# Side-chain swaps in a minibinder for a Rhodobacterales protein

The target is the beta-lactamase hydrolase-like protein phosphatase-like domain-containing protein from Rhodobacterales.

Target sequence: MDLRQITETYSVTPQIEPSDVATLAAMGVKTLICNRPDIENPPALQAAAIQAQADAHGIDFVFNPFQAQTLSQDHVDEQLDALTDAEGPVVGYCASGNRCTIVWALGAAGHVPVDDIIALAQSHGYPFEQLRPALEAAAARNTSTAE

Starting binder sequence: SWSHLSLKERLRLFAKDFTKQMNEANPDEPIEKEFKEEEEDSEKELFEKNLEFAKTLTPDQRDFFLDNLYIMAQ

The predicted pose of the binder on its target:
């Protein structure tokens, strides 16, 4: 299992198996976020199978699935809410960890400098430089005061 | 930086920059295919060429590529 640390309390990983959930529980993980739509997986890896193991181990399960084409501010907001509400370490997963890092980055931009976000993603092999315009736009939205 | 570039210019550079970053992260398994584009390519043609380039990547590399392509192009 390949956890890639994003913040002090948030890590991302590629697709997990139901048996990995016991390991996450032993590590002290309190919240597990699935960012992967079920259509990408056979039934054995779909969210319900993973959630059954999370429930058995007392891990809060959050289902916030999206494809890159359908990523919206609602997904960014839901991811941030889950991270903010968590009572301990959080793990997010998708196919490669890339999308669960992107959705975090769009919510963190501005509060975390865009240069730091790109460097952090690159340290885990996620090539975010091409996303700089999107991250800068998000930073502007995230730090602008509504009224 | 990429913030000064039009979408067309970003589509022209995307696969080359992606390849560079992936090869730096994984030098033992380099992407050896070259992204080919023409000066006269339209934005639509460049997007389609990026989709064709993605087909030459491993499944994991393709997932990264397509994720970032679609997010960048929004």

All structures and binding effects described here are computed, and none has been measured.

## The binder's first and third helices

What happens when the binder takes F to Y at position 18, Y to F at position 70 and I to T at position 71? F18 rests on target P127, Y70 on target A68 and Q69, and I71 among target A68, L71, I102 and L131.

Prediction: This candidate is expected to be a weaker binder, so the starting design remains the parent sequence. F70 keeps the same neighbors, but Y18 loses its hold and T71 reaches only target L131. Small, polar threonine probably fills this hydrophobic patch poorly, though it cannot be blamed alone.

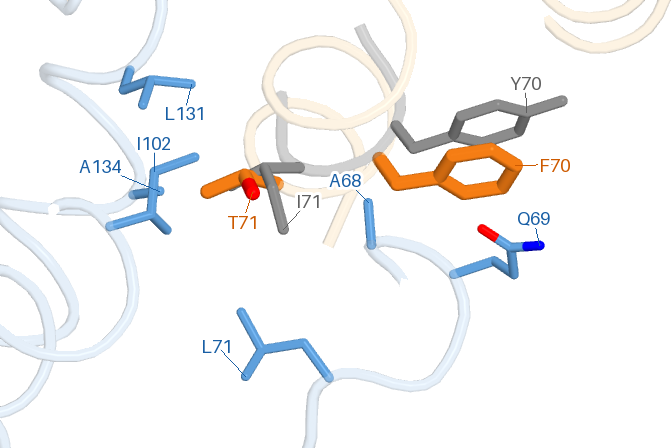
I to T at position 71 and Y to F at position 70, near target A68, Q69, L71, I102 and L131, with old side chains gray, new ones orange and target residues blue. Dashes in these pictures mark polar contacts in a single prediction; the text counts only contacts that most of the models share.

What about T to I at position 19? This helix 1 threonine makes no lasting contact with the target.

Prediction: The swap is predicted to strengthen binding and joins the parent sequence. I19 also stays off the target, but binder Q21 gains a hydrogen bond to the target F128 backbone and binder D63 one to target S96, while binder D17 loses its bond to target Q130. Isoleucine may help indirectly by settling the helix.

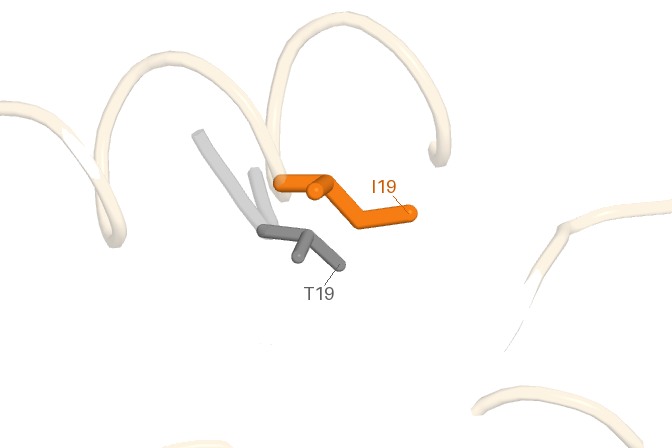
T to I at position 19, with no target residue close enough to draw.

How do F to S at position 14, F to Q at position 18 and D to L at position 67 fare? F14 touches target Q130 and F18 target P127. D67 lies against target A68, hydrogen-bonds to target N98 and forms a salt bridge with target R99.

Prediction: They bring a predicted loss and are dropped. S14 and Q18 both hydrogen-bond to target Q130, but Q18 leaves P127. L67 touches target A68, N98, R99 and I102 without the aspartate's polar bonds. Giving up the charge pair and the ring against proline may outweigh the new bonds.

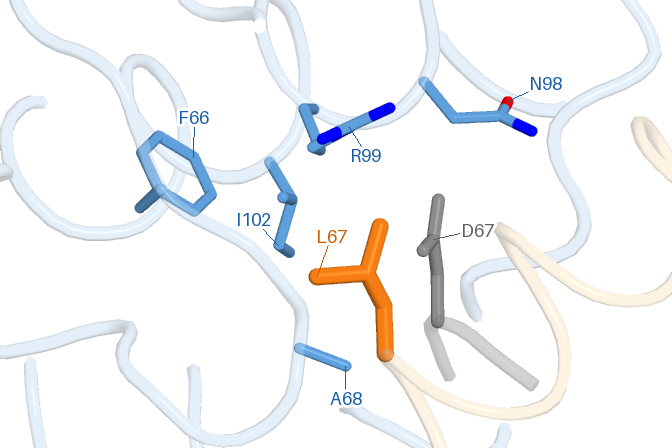
D to L at position 67, beside target A68, N98, R99 and I102.

## The middle helix and the N-terminal end

Does N to S at position 50 matter? N50 sits in binder helix 2, away from the interface.

Prediction: Computed binding is about the same, and the parent sequence stands. S50 does not engage the target either, which probably explains the indifference.

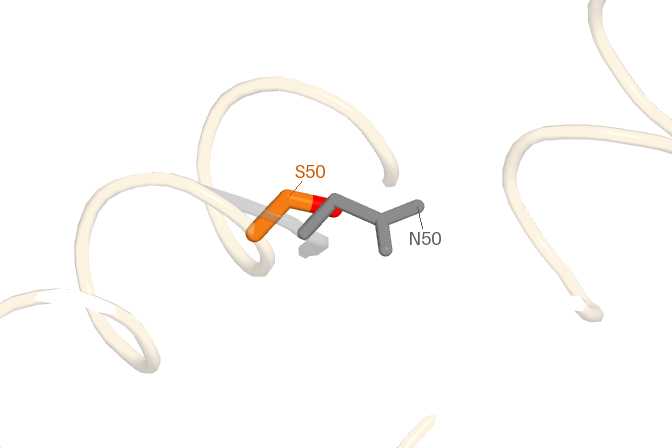
N to S at position 50, with no target residue within drawing range.

What follows from W to F at position 2, F to Y at position 14 and D to S at position 63? W2, in the opening loop, lies on target Q130 and P133. F14 touches target Q130, and D63 hydrogen-bonds to target S96.

Prediction: The set is predicted to weaken binding and is not kept. Both new rings retain the old partners, while S63 only grazes target A95 and S96. The missing hydrogen bond is a plausible cause, though the smaller ring at position 2 could contribute.

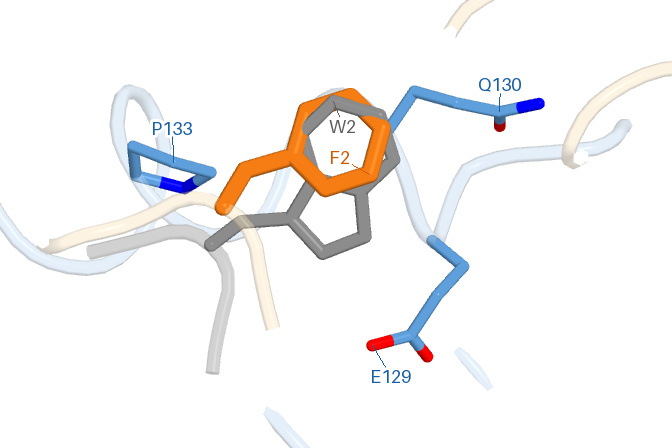
W to F at position 2, near target E129, Q130 and P133.

What does R to Q at position 10 do? R10, in helix 1, just brushes target P133.

Prediction: No real change in binding is expected, and the swap is set aside. Q10 makes the same glancing contact, suggesting that the positive charge adds little here.

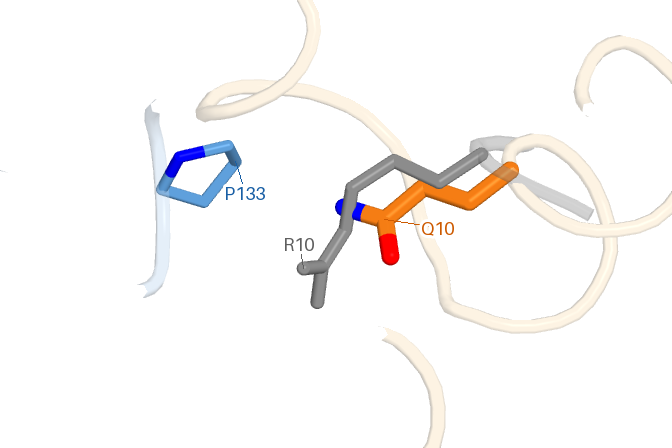
R to Q at position 10, next to target P133.

## Helix 3 beside target N98 and P127

What comes of E to A at position 24, F to I at position 64 and Y to Q at position 70? E24 is clear of the target. F64 sits against target S96, N98, Y126 and P127, and Y70 against target A68 and Q69.

Prediction: The result is a large predicted gain, and this candidate becomes the parent sequence. A24 stays clear, while I64 and Q70 keep the old neighbors. Binder D63 gains a salt bridge to target R99, and binder D17 regains its bond to target Q130. A slimmer residue at 64 may let helix 3 seat better, and alanine may steady helix 1, but their shares cannot be separated.

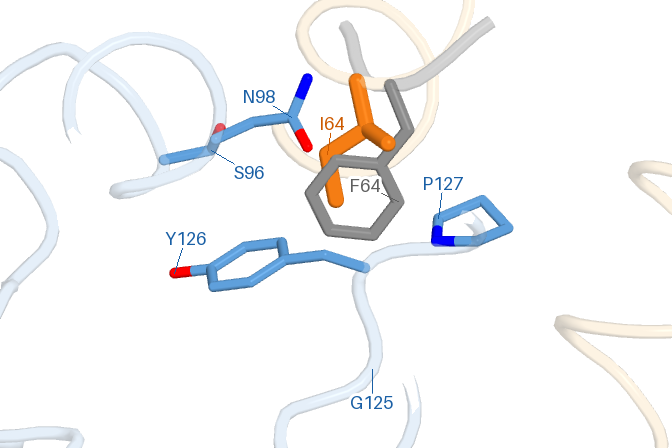
F to I at position 64, among target S96, N98, G125, Y126 and P127.

How does the binder respond to N to L at position 68? N68 hydrogen-bonds to target N98, Q130 and the P127 backbone, and touches target L131.

Prediction: A weaker binder is expected, so N68 stays. L68 touches target P127, F128 and L131 without hydrogen bonds, and binder I71 slips away from target L71. Leucine's particular shape may fit too poorly to make up for the bonds it gives up.

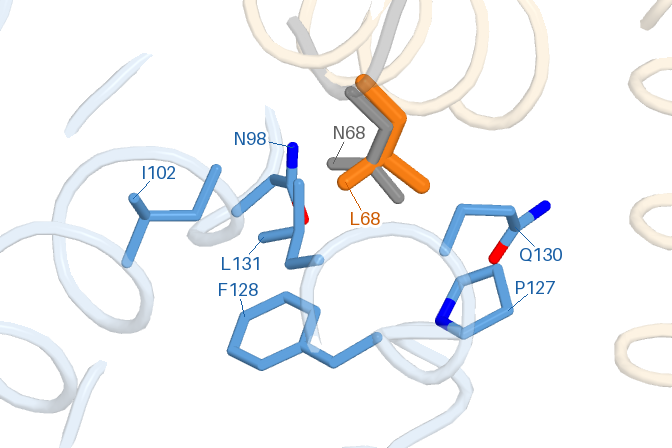
N to L at position 68, facing target N98, P127, F128, Q130 and L131.

What if R to Q at position 10 comes with I to K at position 64 and Q to Y at position 70? R10 skims target P133, I64 meets target S96, N98, Y126 and P127, and Q70 meets target A68 and Q69.

Prediction: Together they give a predicted gain, and all are carried forward. Q10 and Y70 keep the same contacts. K64 lies along target S96, N98 and Y126 and adds a hydrogen bond to the G125 backbone, despite the like charge of target R4 nearby. Lysine's long stem and polar tip may suit this site, although no candidate tests it alone.

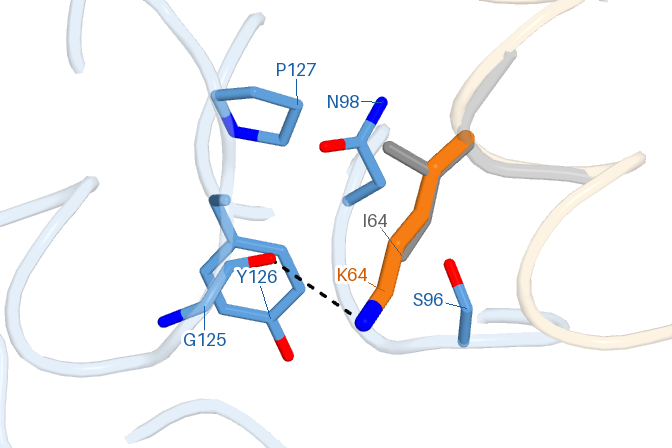
I to K at position 64, with target S96, N98, G125, Y126 and P127.

## The chain ends and the face toward target Q130

What is the effect of S to A at position 3, A to H at position 25 and Q to M at position 74? S3 hydrogen-bonds to target E136, A25 grazes target Q122 and G125, and Q74 hydrogen-bonds to the target A68 backbone.

Prediction: Modelled binding holds level, and the parent sequence is retained. A3 and M74 make only faint contacts, while H25 settles against target H124 and G125. Either the terminal hydrogen bonds are worth little or the histidine offsets their loss.

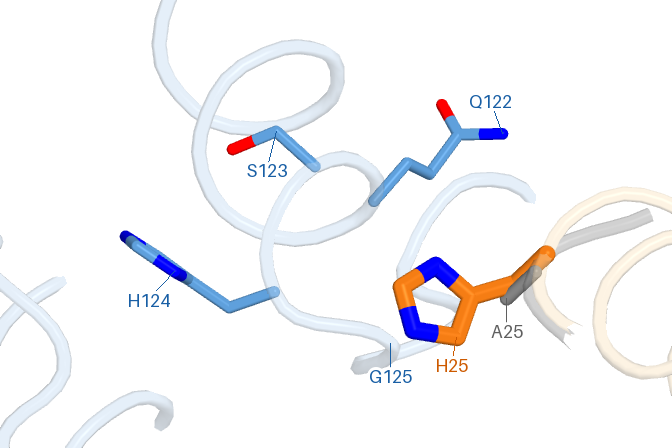
A to H at position 25, beside target Q122, S123, H124 and G125.

Where do D to E at position 17, Y to W at position 70 and M to A at position 72 lead? D17 hydrogen-bonds to target Q130, Y70 touches target A68 and Q69, and M72 lightly meets target Q130 and L131.

Prediction: Neither a gain nor a loss is predicted, and none is adopted. E17 leans on target E129 and Q130 without the hydrogen bond, while W70 and A72 keep their predecessors' partners. These positions seem tolerant of size changes.

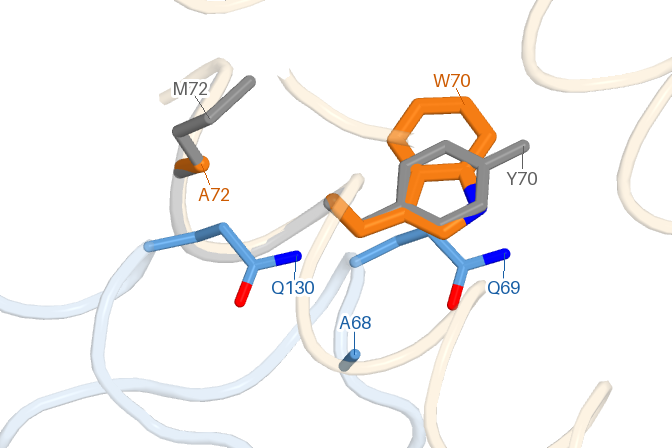
Y to W at position 70 and M to A at position 72, near target A68, Q69 and Q130.

What does F to A at position 14 change? The F14 ring lies against target Q130, and its backbone hydrogen-bonds to the same residue.

Prediction: Binding is expected to stay much the same, and F14 remains. A14 hardly reaches target Q130, and binder D17 and N68 lose their bonds to it, though binder M72 moves closer. These contacts with Q130 appear to be dispensable.

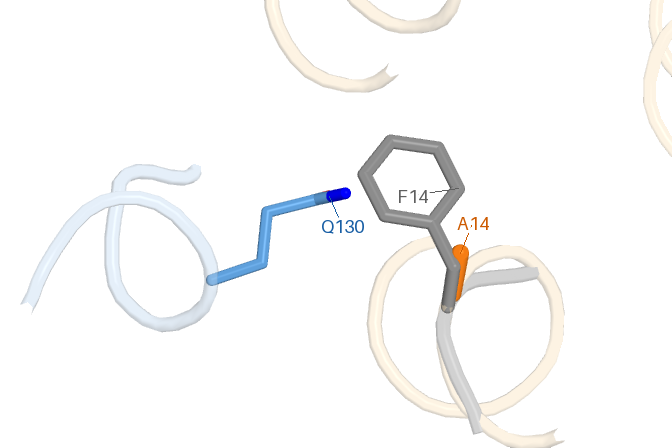
F to A at position 14, opposite target Q130.

What about S to I at position 3, F to L at position 14 and K to N at position 64? S3 bonds to target E136 and F14 contacts target Q130. K64 runs along target S96, N98 and Y126 to bond with the G125 backbone.

Prediction: This combination is predicted to weaken binding sharply and is discarded. I3 and L14 still touch their partners, without hydrogen bonds. N64 bonds to target S96 and touches N98 but leaves G125 and Y126, while binder D63 loses S96. Since positions 3 and 14 have tolerated alanine, the shorter side chain at 64 is the likeliest cause.

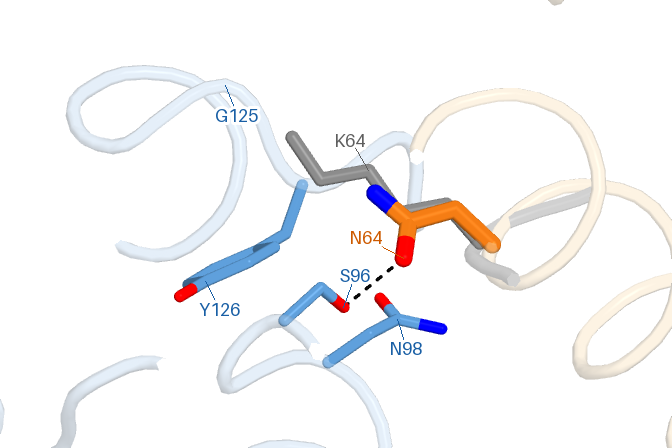
K to N at position 64, near target S96, N98, G125 and Y126.

## The interface around binder positions 63 to 68

How do D to H at position 60, K to M at position 64 and N to R at position 68 play out? D60 skims target S96. K64 spans target S96, N98, G125 and Y126, and N68 bonds to target N98, Q130 and the P127 backbone.

Prediction: A large predicted loss leaves the parent sequence in place. H60 remains peripheral, and M64 keeps target N98 and Y126 but cannot form the G125 bond. R68 still bonds to target N98 and P127, yet binder W2 comes off target P133 and binder F18 off P127. Arginine's bulk may shift the whole binder, compounding the change at 64.

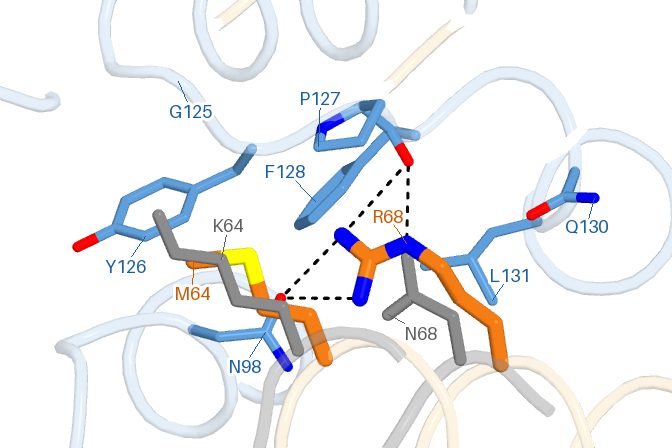
N to R at position 68 and K to M at position 64, among target N98, G125, Y126, P127, F128 and L131.

What happens with N to I at position 68? Besides its hydrogen bonds to target N98, Q130 and P127, N68 rests against target L131.

Prediction: Computed binding is essentially unchanged, and asparagine is kept. I68 touches target P127 and L131 with no hydrogen bonds, so those bonds are not indispensable. Isoleucine branches closer to the backbone than leucine and may fit better, but the contacts do not clearly explain the difference.

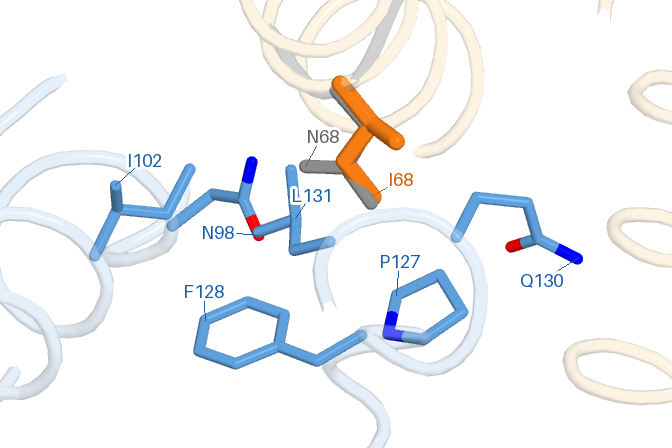
N to I at position 68, facing target N98, P127, F128, Q130 and L131.

What results from F to Y at position 18, D to Q at position 63 and N to H at position 68? F18 covers target P127. D63, near the like charge of target E40, touches target A95, bonds to S96 and pairs with R99. N68 bonds to target N98, Q130 and P127.

Prediction: The candidate is expected to be a much weaker binder and goes no further. Y18 keeps target P127 and H68 keeps the hydrogen-bond partners, but Q63 only grazes target A95 and R99, and binder K64 loses its G125 bond. The lost salt bridge is a likely contributor, perhaps along with crowding by the histidine ring.

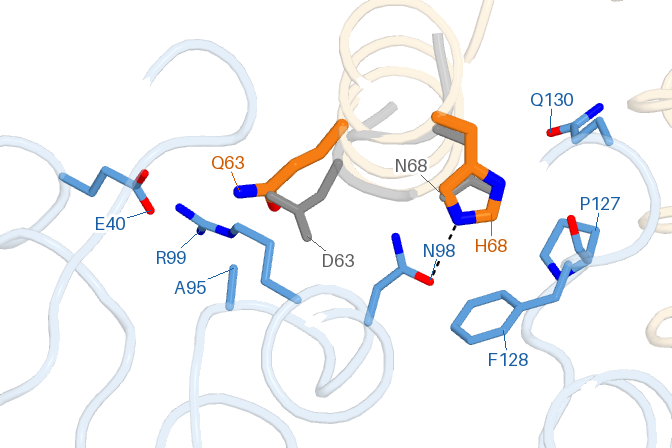
N to H at position 68 and D to Q at position 63, with target E40, A95, N98, R99, P127 and Q130.

What do W to R at position 2, Q to F at position 21 and D to R at position 63 bring? W2 lies across target E129, Q130 and P133. Q21 touches target P127 and makes a backbone hydrogen bond to target Q122. D63 engages target A95, S96 and R99.

Prediction: The swaps bring a large predicted loss and are not taken up. The binder cannot be placed reliably on the target, so its new contacts are unknown. R63 would put a positive charge beside target R99, which may repel it, but the other swaps could also be responsible.

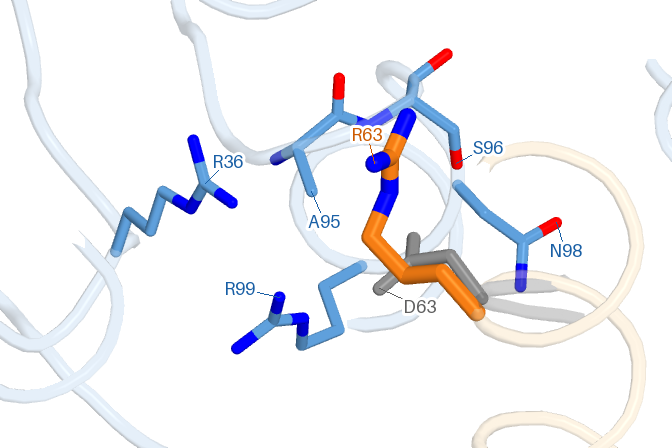
D to R at position 63, laid onto the earlier design's pose near target R36, A95, S96, N98 and R99.

## The binder's whole contact surface

The best design overall is the candidate that introduces K64. Relative to the start, it carries R to Q at position 10, T to I at position 19, E to A at position 24 and F to K at position 64. It is expected to be a much stronger binder, and its interface is modelled with confidence.

Final binder sequence: SWSHLSLKEQLRLFAKDFIKQMNAANPDEPIEKEFKEEEEDSEKELFEKNLEFAKTLTPDQRDKFLDNLYIMAQ

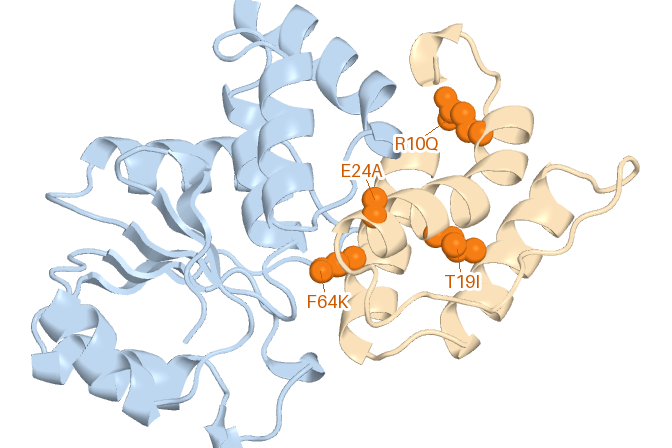
The whole final complex, with the target pale blue, the binder pale orange and side chains that differ from the start as orange spheres.

What does this target want from a binder? The predictions favor a well-seated helix 3, with aspartates at binder positions 63 and 67 pairing with target R99 and bonding to target S96 and N98. At position 64 they favor lysine, which lies along target Y126 and reaches the G125 backbone. Position 68 accepts asparagine or isoleucine, and position 71 appears to need a hydrophobic side chain for target L71, I102 and L131.

Elsewhere, the favored designs keep binder F18, Q21 and M22 around target P127, W2 against target P133, and isoleucine at position 19, whose predicted benefit seems indirect. Binder positions 10, 14, 50 and 70 look more forgiving.

The predictions argue directly against leucine at position 68. They also discourage removing either aspartate's charge, replacing F18, or using threonine at 71, asparagine or methionine at 64, or arginine or histidine at 68, though each of these warnings comes from swaps made in combination.